Designing a nanobody against an actinomycete AMP-binding enzyme

The target, an AMP-binding enzyme from Actinomycetes (possibly a single domain of it): MIIRGGENIYPKEIEDVLVGDPAVLEAAVIGVPDETWGEVVVAYVQPRPGRTVDPTALRELCAHSLTGFKRPTAFFVVEALAKNAVGKIDKVSLRAAHAELSARS

The starting nanobody, numbered sequentially rather than by an antibody scheme: DVQLVESGGGVVQPGGSLRLSCVASGYLSRFLAVGWYRQAPGKEREKVAHIFINGDTRYADSAKGRFTISRDESKNTVYLQMNSLRPEDTAAYYCRAVDLTSGAPYWGQGTLVTVSS

The two are predicted to dock like this:
């Protein structure tokens, strides 16, 4: 669960929208720290083999299917998503990396 | 397994410019972000700038307006263009890449920038 500006956001709702694009193999949605909103939504998207995914098309898909505060602020199109020891996408490590990279110096 | 090689450091007068390069041993697309840290003698290492895989950039307050981070994916290289250099920019500059899948950091060996008259 992601909390943005006091609102609850469930990653699976957004992930389900993203995998509705036929070029998308898998999606991982995380909340990352934000000074204004507490958290904001970012999405990682892995294309199917031999396919390309256009972040603009994903943004439009989300605009049609999701309320504005649920829409990802950034899309990262990636060749592969790392899995943890139990075979799930390692969102904890991705979130930590984003927090460090986004922090003001 | 990942190697980052910095170059482009040197001695320059105040107000001068330098372009740092960081060449990765593999495709840049394996990293969530690649960027630059610096460490002046006797000081803590600090963030300078980062470029994310999607092209988004972030700058430390000390770098905004003077430094520009960019990349050339065909050369697996990330650049830091440093303009209007000041003596307080004197430091060892380190390339840092963050693995997209694990979040683990990789560091280059550093390149020295000296700003002095």
């Amino acid at each position: 669960m992601i909390i943005r500006g006091g609102e609850n956001i469930y990653p699976k709702e957004i992930e389900d929208v993203l995998v509705g694009d036929p070029a998308v193999l898998e999606a991982a949605v995380i909340g990352v720290p934000d000074e204004t909103w507490g958290e904001v939504v970012v999405a990682y998207v892995q294309p199917r083999p031999g396919r390309t995914v256009d972040p603009t098309a994903l943004r439009e898909l989300c605009a049609h299917s999701l309320t504005g505060f649920k829409r990802p602020t950034a899309f990262f199109v990636v060749e592969a998503l790392a899995k943890n020891a139990v075979g799930k996408i390692d969102k904890v490590s991705l979130r930590a990396a984003h927090a460090e990279l986004s922090a003001r110096s | 397994d990942v190697q980052l090689v910095e170059s482009g450091g040197g001695v320059v007068q105040p107000g001068g410019s330098l372009r740092l390069s960081c060449v990765a041993s593999g495709y840049l697309s394996r990293f969530l972000a690649v960027g630059w840290y610096r460490q002046a003698p006797g000081k803590e290492r600090e963030k300078v700038a980062h470029i994310f895989i999607n092209g988004d950039t972030r700058y430390a307050d000390s770098a905004k307006g003077r430094f520009t981070i960019s990349r050339d994916e065909s050369k697996n290289t990330v650049y830091l263009q440093m303009n209007s250099l000041r003596p307080e920019d004197t430091a060892a500059y380190y390339c840092r890449a963050v693995d997209l899948t694990s979040g683990a950091p990789y560091w280059g060996q550093g390149t020295l920038v000296t700003v002095s008259s």

All structures and binding outcomes here are computed predictions, not measurements.

Q: With the starting nanobody as the reference, what does the substitution S29G in CDR1 do?

A: Predicted binding is about the same, and the reference stays. The serine only grazes target E79, and glycine makes no lasting contact, so little seems to be lost.

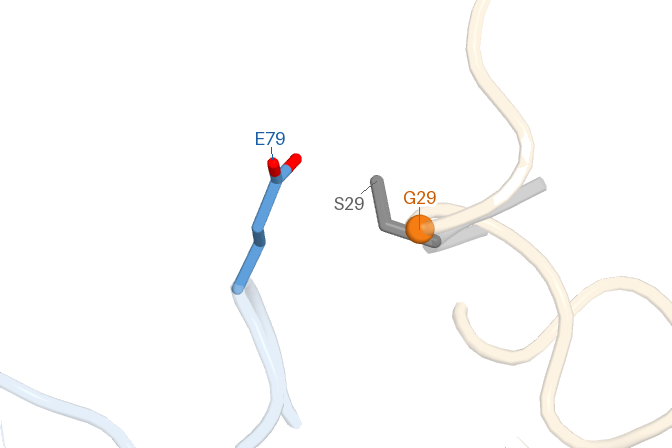
S29G near target E79, with the old side chain gray, the new one orange and target residues blue. These views use one predicted model apiece and draw its polar contacts as dashes; the text counts only contacts that most of the models share.

Q: What about S29R in CDR1 together with L100R and G103F in CDR3?

A: This design is much less likely to bind, by the model, and is dropped. In the reference, S29 brushes target E79, L100 rests on target V78, and G103 has no stable contact. The variant cannot be placed reliably. Putting a charge against valine may be costly, but the three effects cannot be separated.

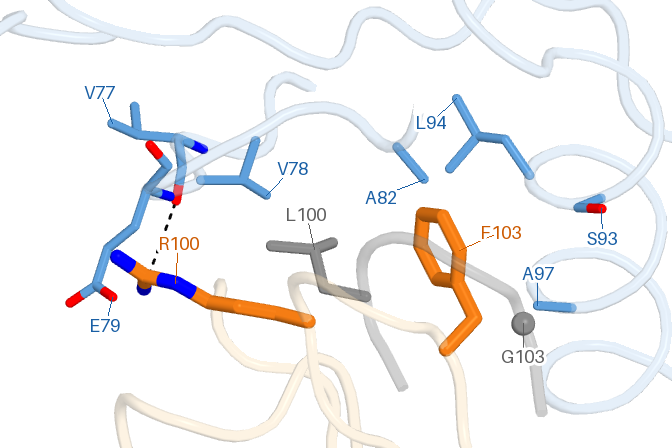
L100R and G103F with target V77, V78, E79, A82, S93, L94 and A97.

Q: How does P105S in CDR3 fare?

A: Predicted binding hardly changes, so the reference is kept. Neither proline nor serine has a lasting contact with the target here.

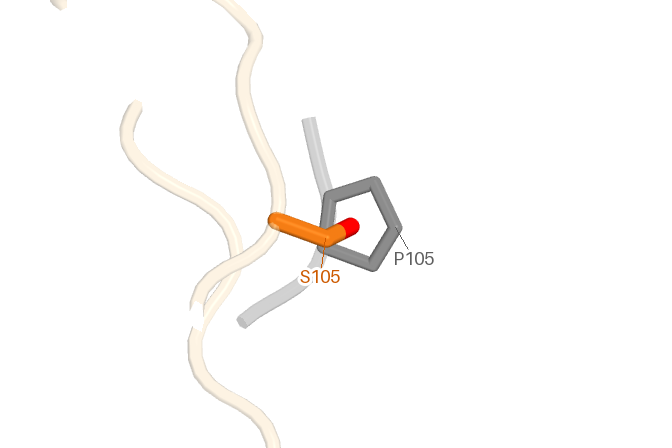
P105S, with no target residue close enough to draw.

Q: What happens with H50M in CDR2?

A: Predicted binding is much weaker, and histidine stays. It lies against target L101, whereas the methionine design has no dependable pose. Methionine suits leucine chemically, so the flat ring's shape or hydrogen bonding may be what matters.

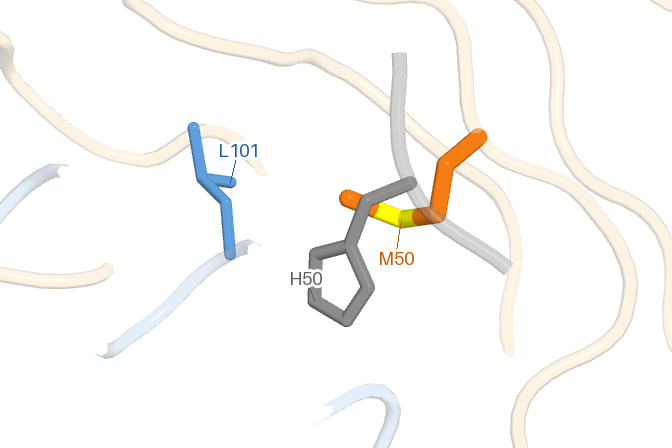
H50M beside target L101.

Q: What is the effect of T101D in CDR3?

A: The design is expected to be a weaker binder and is set aside. The threonine lightly touches target A80 and A82; with aspartate, the placement is uncertain. Alanine side chains offer a carboxylate no partner, which may explain the loss.

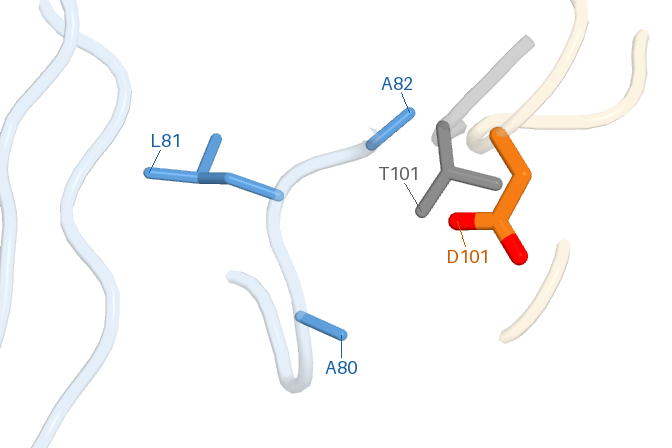
T101D with target A80, L81 and A82.

Q: How does A33P in CDR1 combine with N54Y and D56E in CDR2?

A: By the model, the result is far less likely to bind, and none is kept. In the reference, A33 sits against target L101, N54 against target F76, and D56 just reaches target A74. No reliable pose emerges afterward. Proline could distort the backbone or tyrosine crowd the interface, but neither is tested alone.

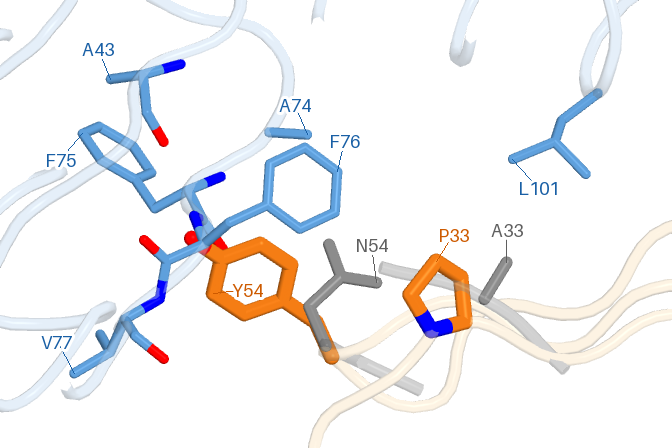
N54Y and A33P, laid onto the reference pose, with target A43, A74, F75, F76, V77 and L101.

Q: What does L100Y in CDR3 do?

A: The design is expected to bind about as well as the reference, which stays. Leucine rests on target V78. Tyrosine keeps that contact, extends to target E79 and A80, and hydrogen-bonds to the E79 backbone. Extra contacts alone do not guarantee a predicted gain.

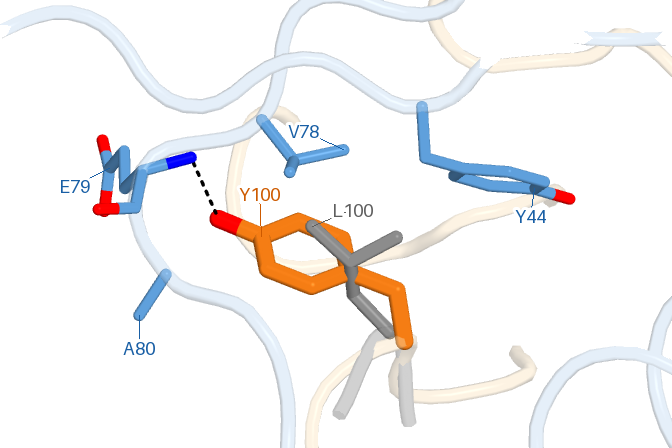
L100Y with target Y44, V78, E79 and A80.

Q: What if R30K in CDR1 joins L100Y and P105S?

A: Predicted binding is much stronger, and this design becomes the reference. R30 has no stable contact, while K30 grazes the oppositely charged target E79. Y100 covers target V78, as leucine does, and adds the hydrogen bond to the E79 backbone. Binder position 105 still makes no steady contact. Elsewhere, binder N54 gains a hydrogen bond to the backbone of target F75.

L100Y and P105S are each neutral alone, and R30K is never tried alone, so the credit belongs to the combination.

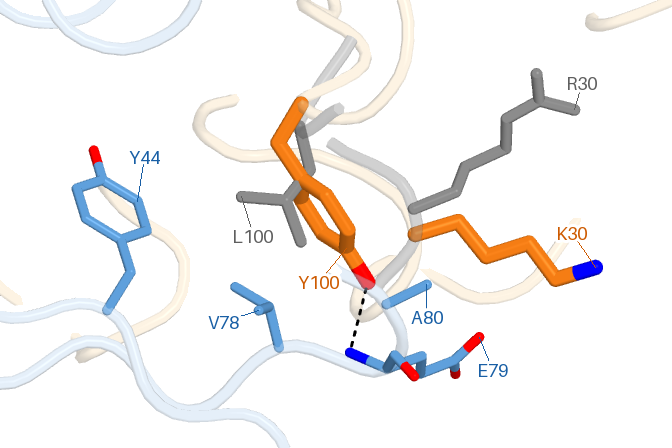
L100Y and R30K with target Y44, V78, E79 and A80.

Q: What follows from I53V and N54I in CDR2, plus Y100S in CDR3?

A: A much weaker binder is expected, so the reference holds. There, I53 and N54 lie on target F76, N54 bonds to the target F75 backbone, and Y100 covers target V78 and bonds to the E79 backbone. The variant has no trustworthy pose. Isoleucine lacks a hydrogen-bonding side chain, and valine and serine offer less packing surface; any of these could contribute.

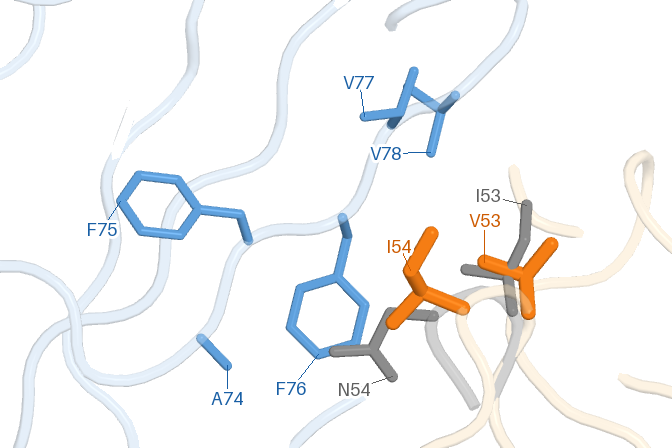
N54I and I53V, laid onto the reference pose, with target A74, F75, F76, V77 and V78.

Q: How does A33G in CDR1 fare?

A: Predicted binding is far weaker, and alanine stays. Its methyl group presses on target L101, which glycine scarcely reaches. Binder R96 and V98 gain packing on target E100 and A97 respectively, but binder Y37 loses its hydrogen bond to E100 and binder D61 its salt bridge with target R104. The methyl probably fills a small space and may also steady the backbone.

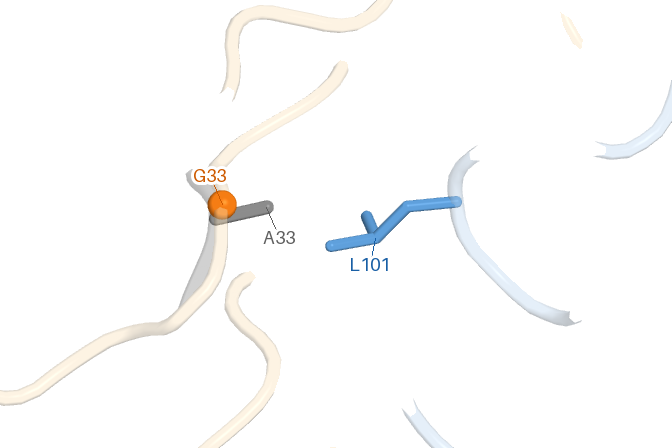
A33G beside target L101.

Q: What does R96M in CDR3 do?

A: The design is more likely to bind, by the model, and becomes the reference. Arginine forms a salt bridge with target E100, while methionine only brushes E100 and L101. Binder L32 gains packing on target F76, and binder K47 trades its hydrogen bond to the target E100 backbone for bonds to the L101 and S102 backbone. The links from binder Y37 to target E100 and binder D61 to target R104 disappear.

The salt bridge appears dispensable, and an uncharged side chain may let the nanobody settle better around target L101.

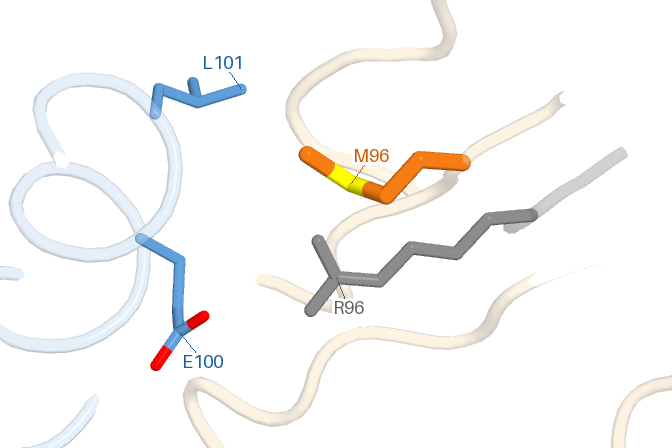
R96M with target E100 and L101.

Q: And A33Q in CDR1?

A: This design is expected to be a much weaker binder and is discarded. Alanine's contact with target L101 gives way to an uncertain placement. Glutamine is probably too large and polar; taken with the glycine result, this suggests a space sized for a methyl group.

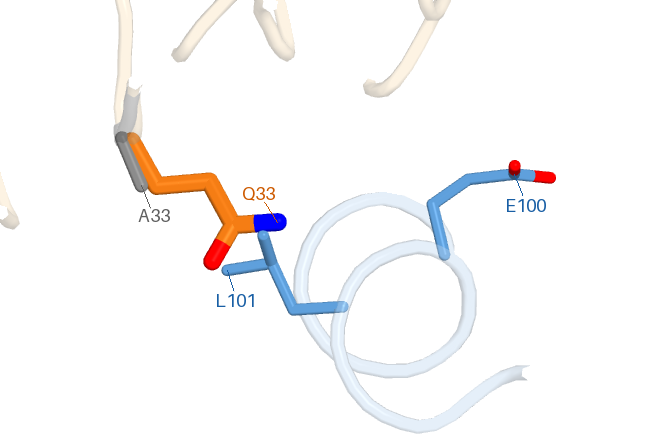
A33Q, laid onto the reference pose, with target E100 and L101.

Q: What is the effect of L32H in CDR1?

A: Binding is far less likely, by the model, so leucine remains. It nestles among target Y44, F76, A97, H98 and L101, while the histidine design finds no reliable pose. A rigid, polar ring plausibly fits this largely hydrophobic patch poorly.

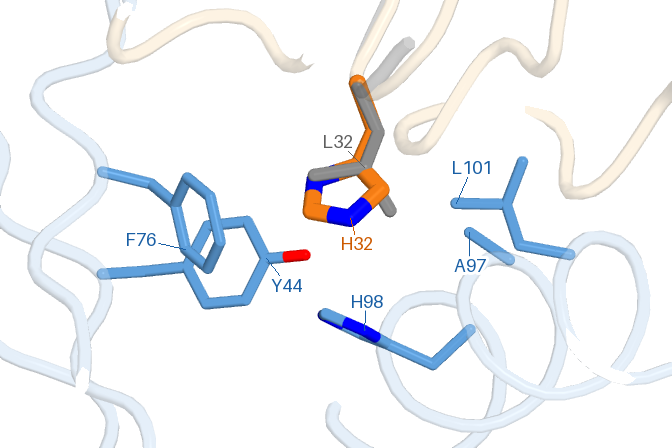
L32H, laid onto the reference pose, with target Y44, F76, A97, H98 and L101.

Q: What happens with D99M in CDR3?

A: Predicted binding is stronger, making this the new reference. Both residues only skim target A97, and the backbone of binder T101 loses a hydrogen bond to target S93, so the contacts do not explain the gain. Removing a negative charge may help the loop's shape or its approach to the target.

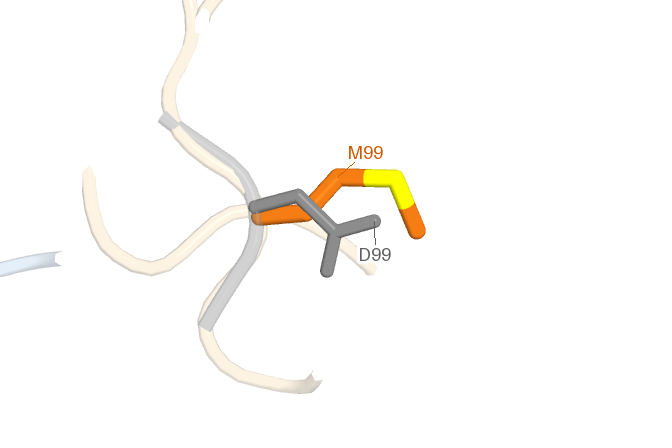
D99M, with no target residue close enough to draw.

Q: How does G103D in CDR3 fare?

A: A much weaker binder is expected, and glycine is retained. In this reference it skims target S93, A96, A97 and E100; the aspartate design cannot be placed with confidence. There may be no room for a side chain against this helix, and target E100 could repel the added charge.

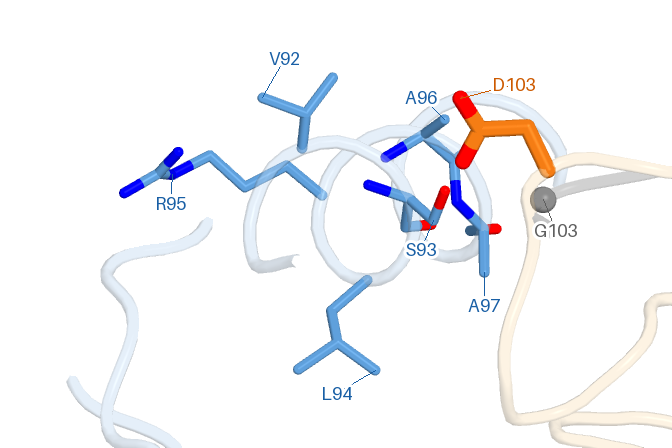
G103D, laid onto the reference pose, with target V92, S93, L94, R95, A96 and A97.

Q: What do V98R, Y100V and S105R do together in CDR3?

A: Predicted binding is much weaker, and the reference stands. V98 lies against target A97, E100 and L101; arginine keeps the A97 contact and forms a salt bridge with E100, but leaves L101. Y100, which by now covers target Y44, V78 and L94, becomes a valine reaching only V78. At binder position 105, a hydrogen bond to target E100 becomes another salt bridge.

The nanobody shifts. Binder L32 loses target F76 and H98, binder K47 swaps its bond to the target L101 backbone for one to the E100 backbone, and binder D61 pairs with target R104 again. The added salt bridges apparently cannot repay the lost packing, though no single substitution can be blamed.

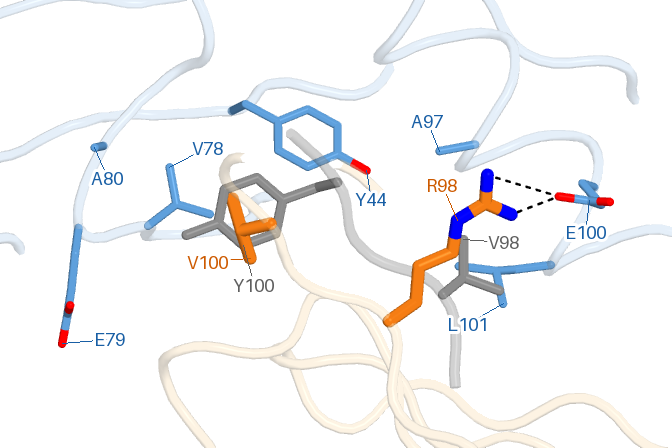
Y100V and V98R with target Y44, V78, E79, A80, A97, E100 and L101.

The best design overall carries R30K, R96M, D99M, L100Y and P105S. It has a confidently modelled interface and is expected to be a much stronger binder than the start.

Its sequence: DVQLVESGGGVVQPGGSLRLSCVASGYLSKFLAVGWYRQAPGKEREKVAHIFINGDTRYADSAKGRFTISRDESKNTVYLQMNSLRPEDTAAYYCMAVMYTSGASYWGQGTLVTVSS

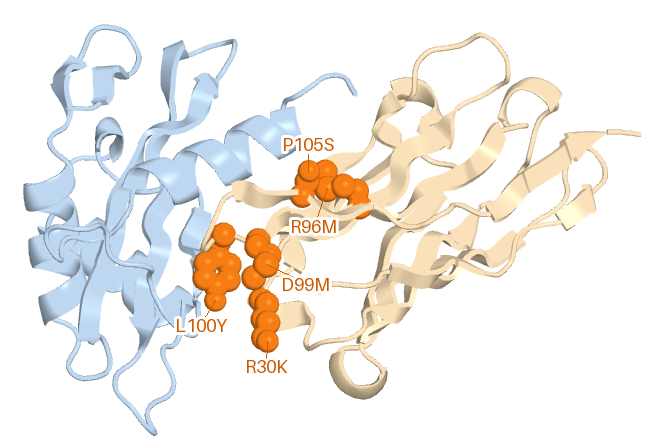
The whole final complex, with the target pale blue, the binder pale orange and side chains that differ from the start as orange spheres.

For this target, the predictions favor close packing around its L101, F76 and V78. On the binder, that means leucine at 32, alanine at 33 and histidine at 50, supported by the nonpolar F52, I53 and V98. Tyrosine at binder position 100 covers target Y44, V78 and L94, although its gain appears only in combination. Polar binder residues complete the modelled interface: N54 bonds to the target F75 backbone, K47 to the L101 and S102 backbone, S29 to E79 and S105 to E100.

In CDR3, the predictions prefer methionine to the original charged residues at 96 and 99. They argue against aspartate in place of binder T101 or G103, a smaller or larger residue at 33, a polar ring at 32, and giving up hydrophobic packing for salt bridges with target E100.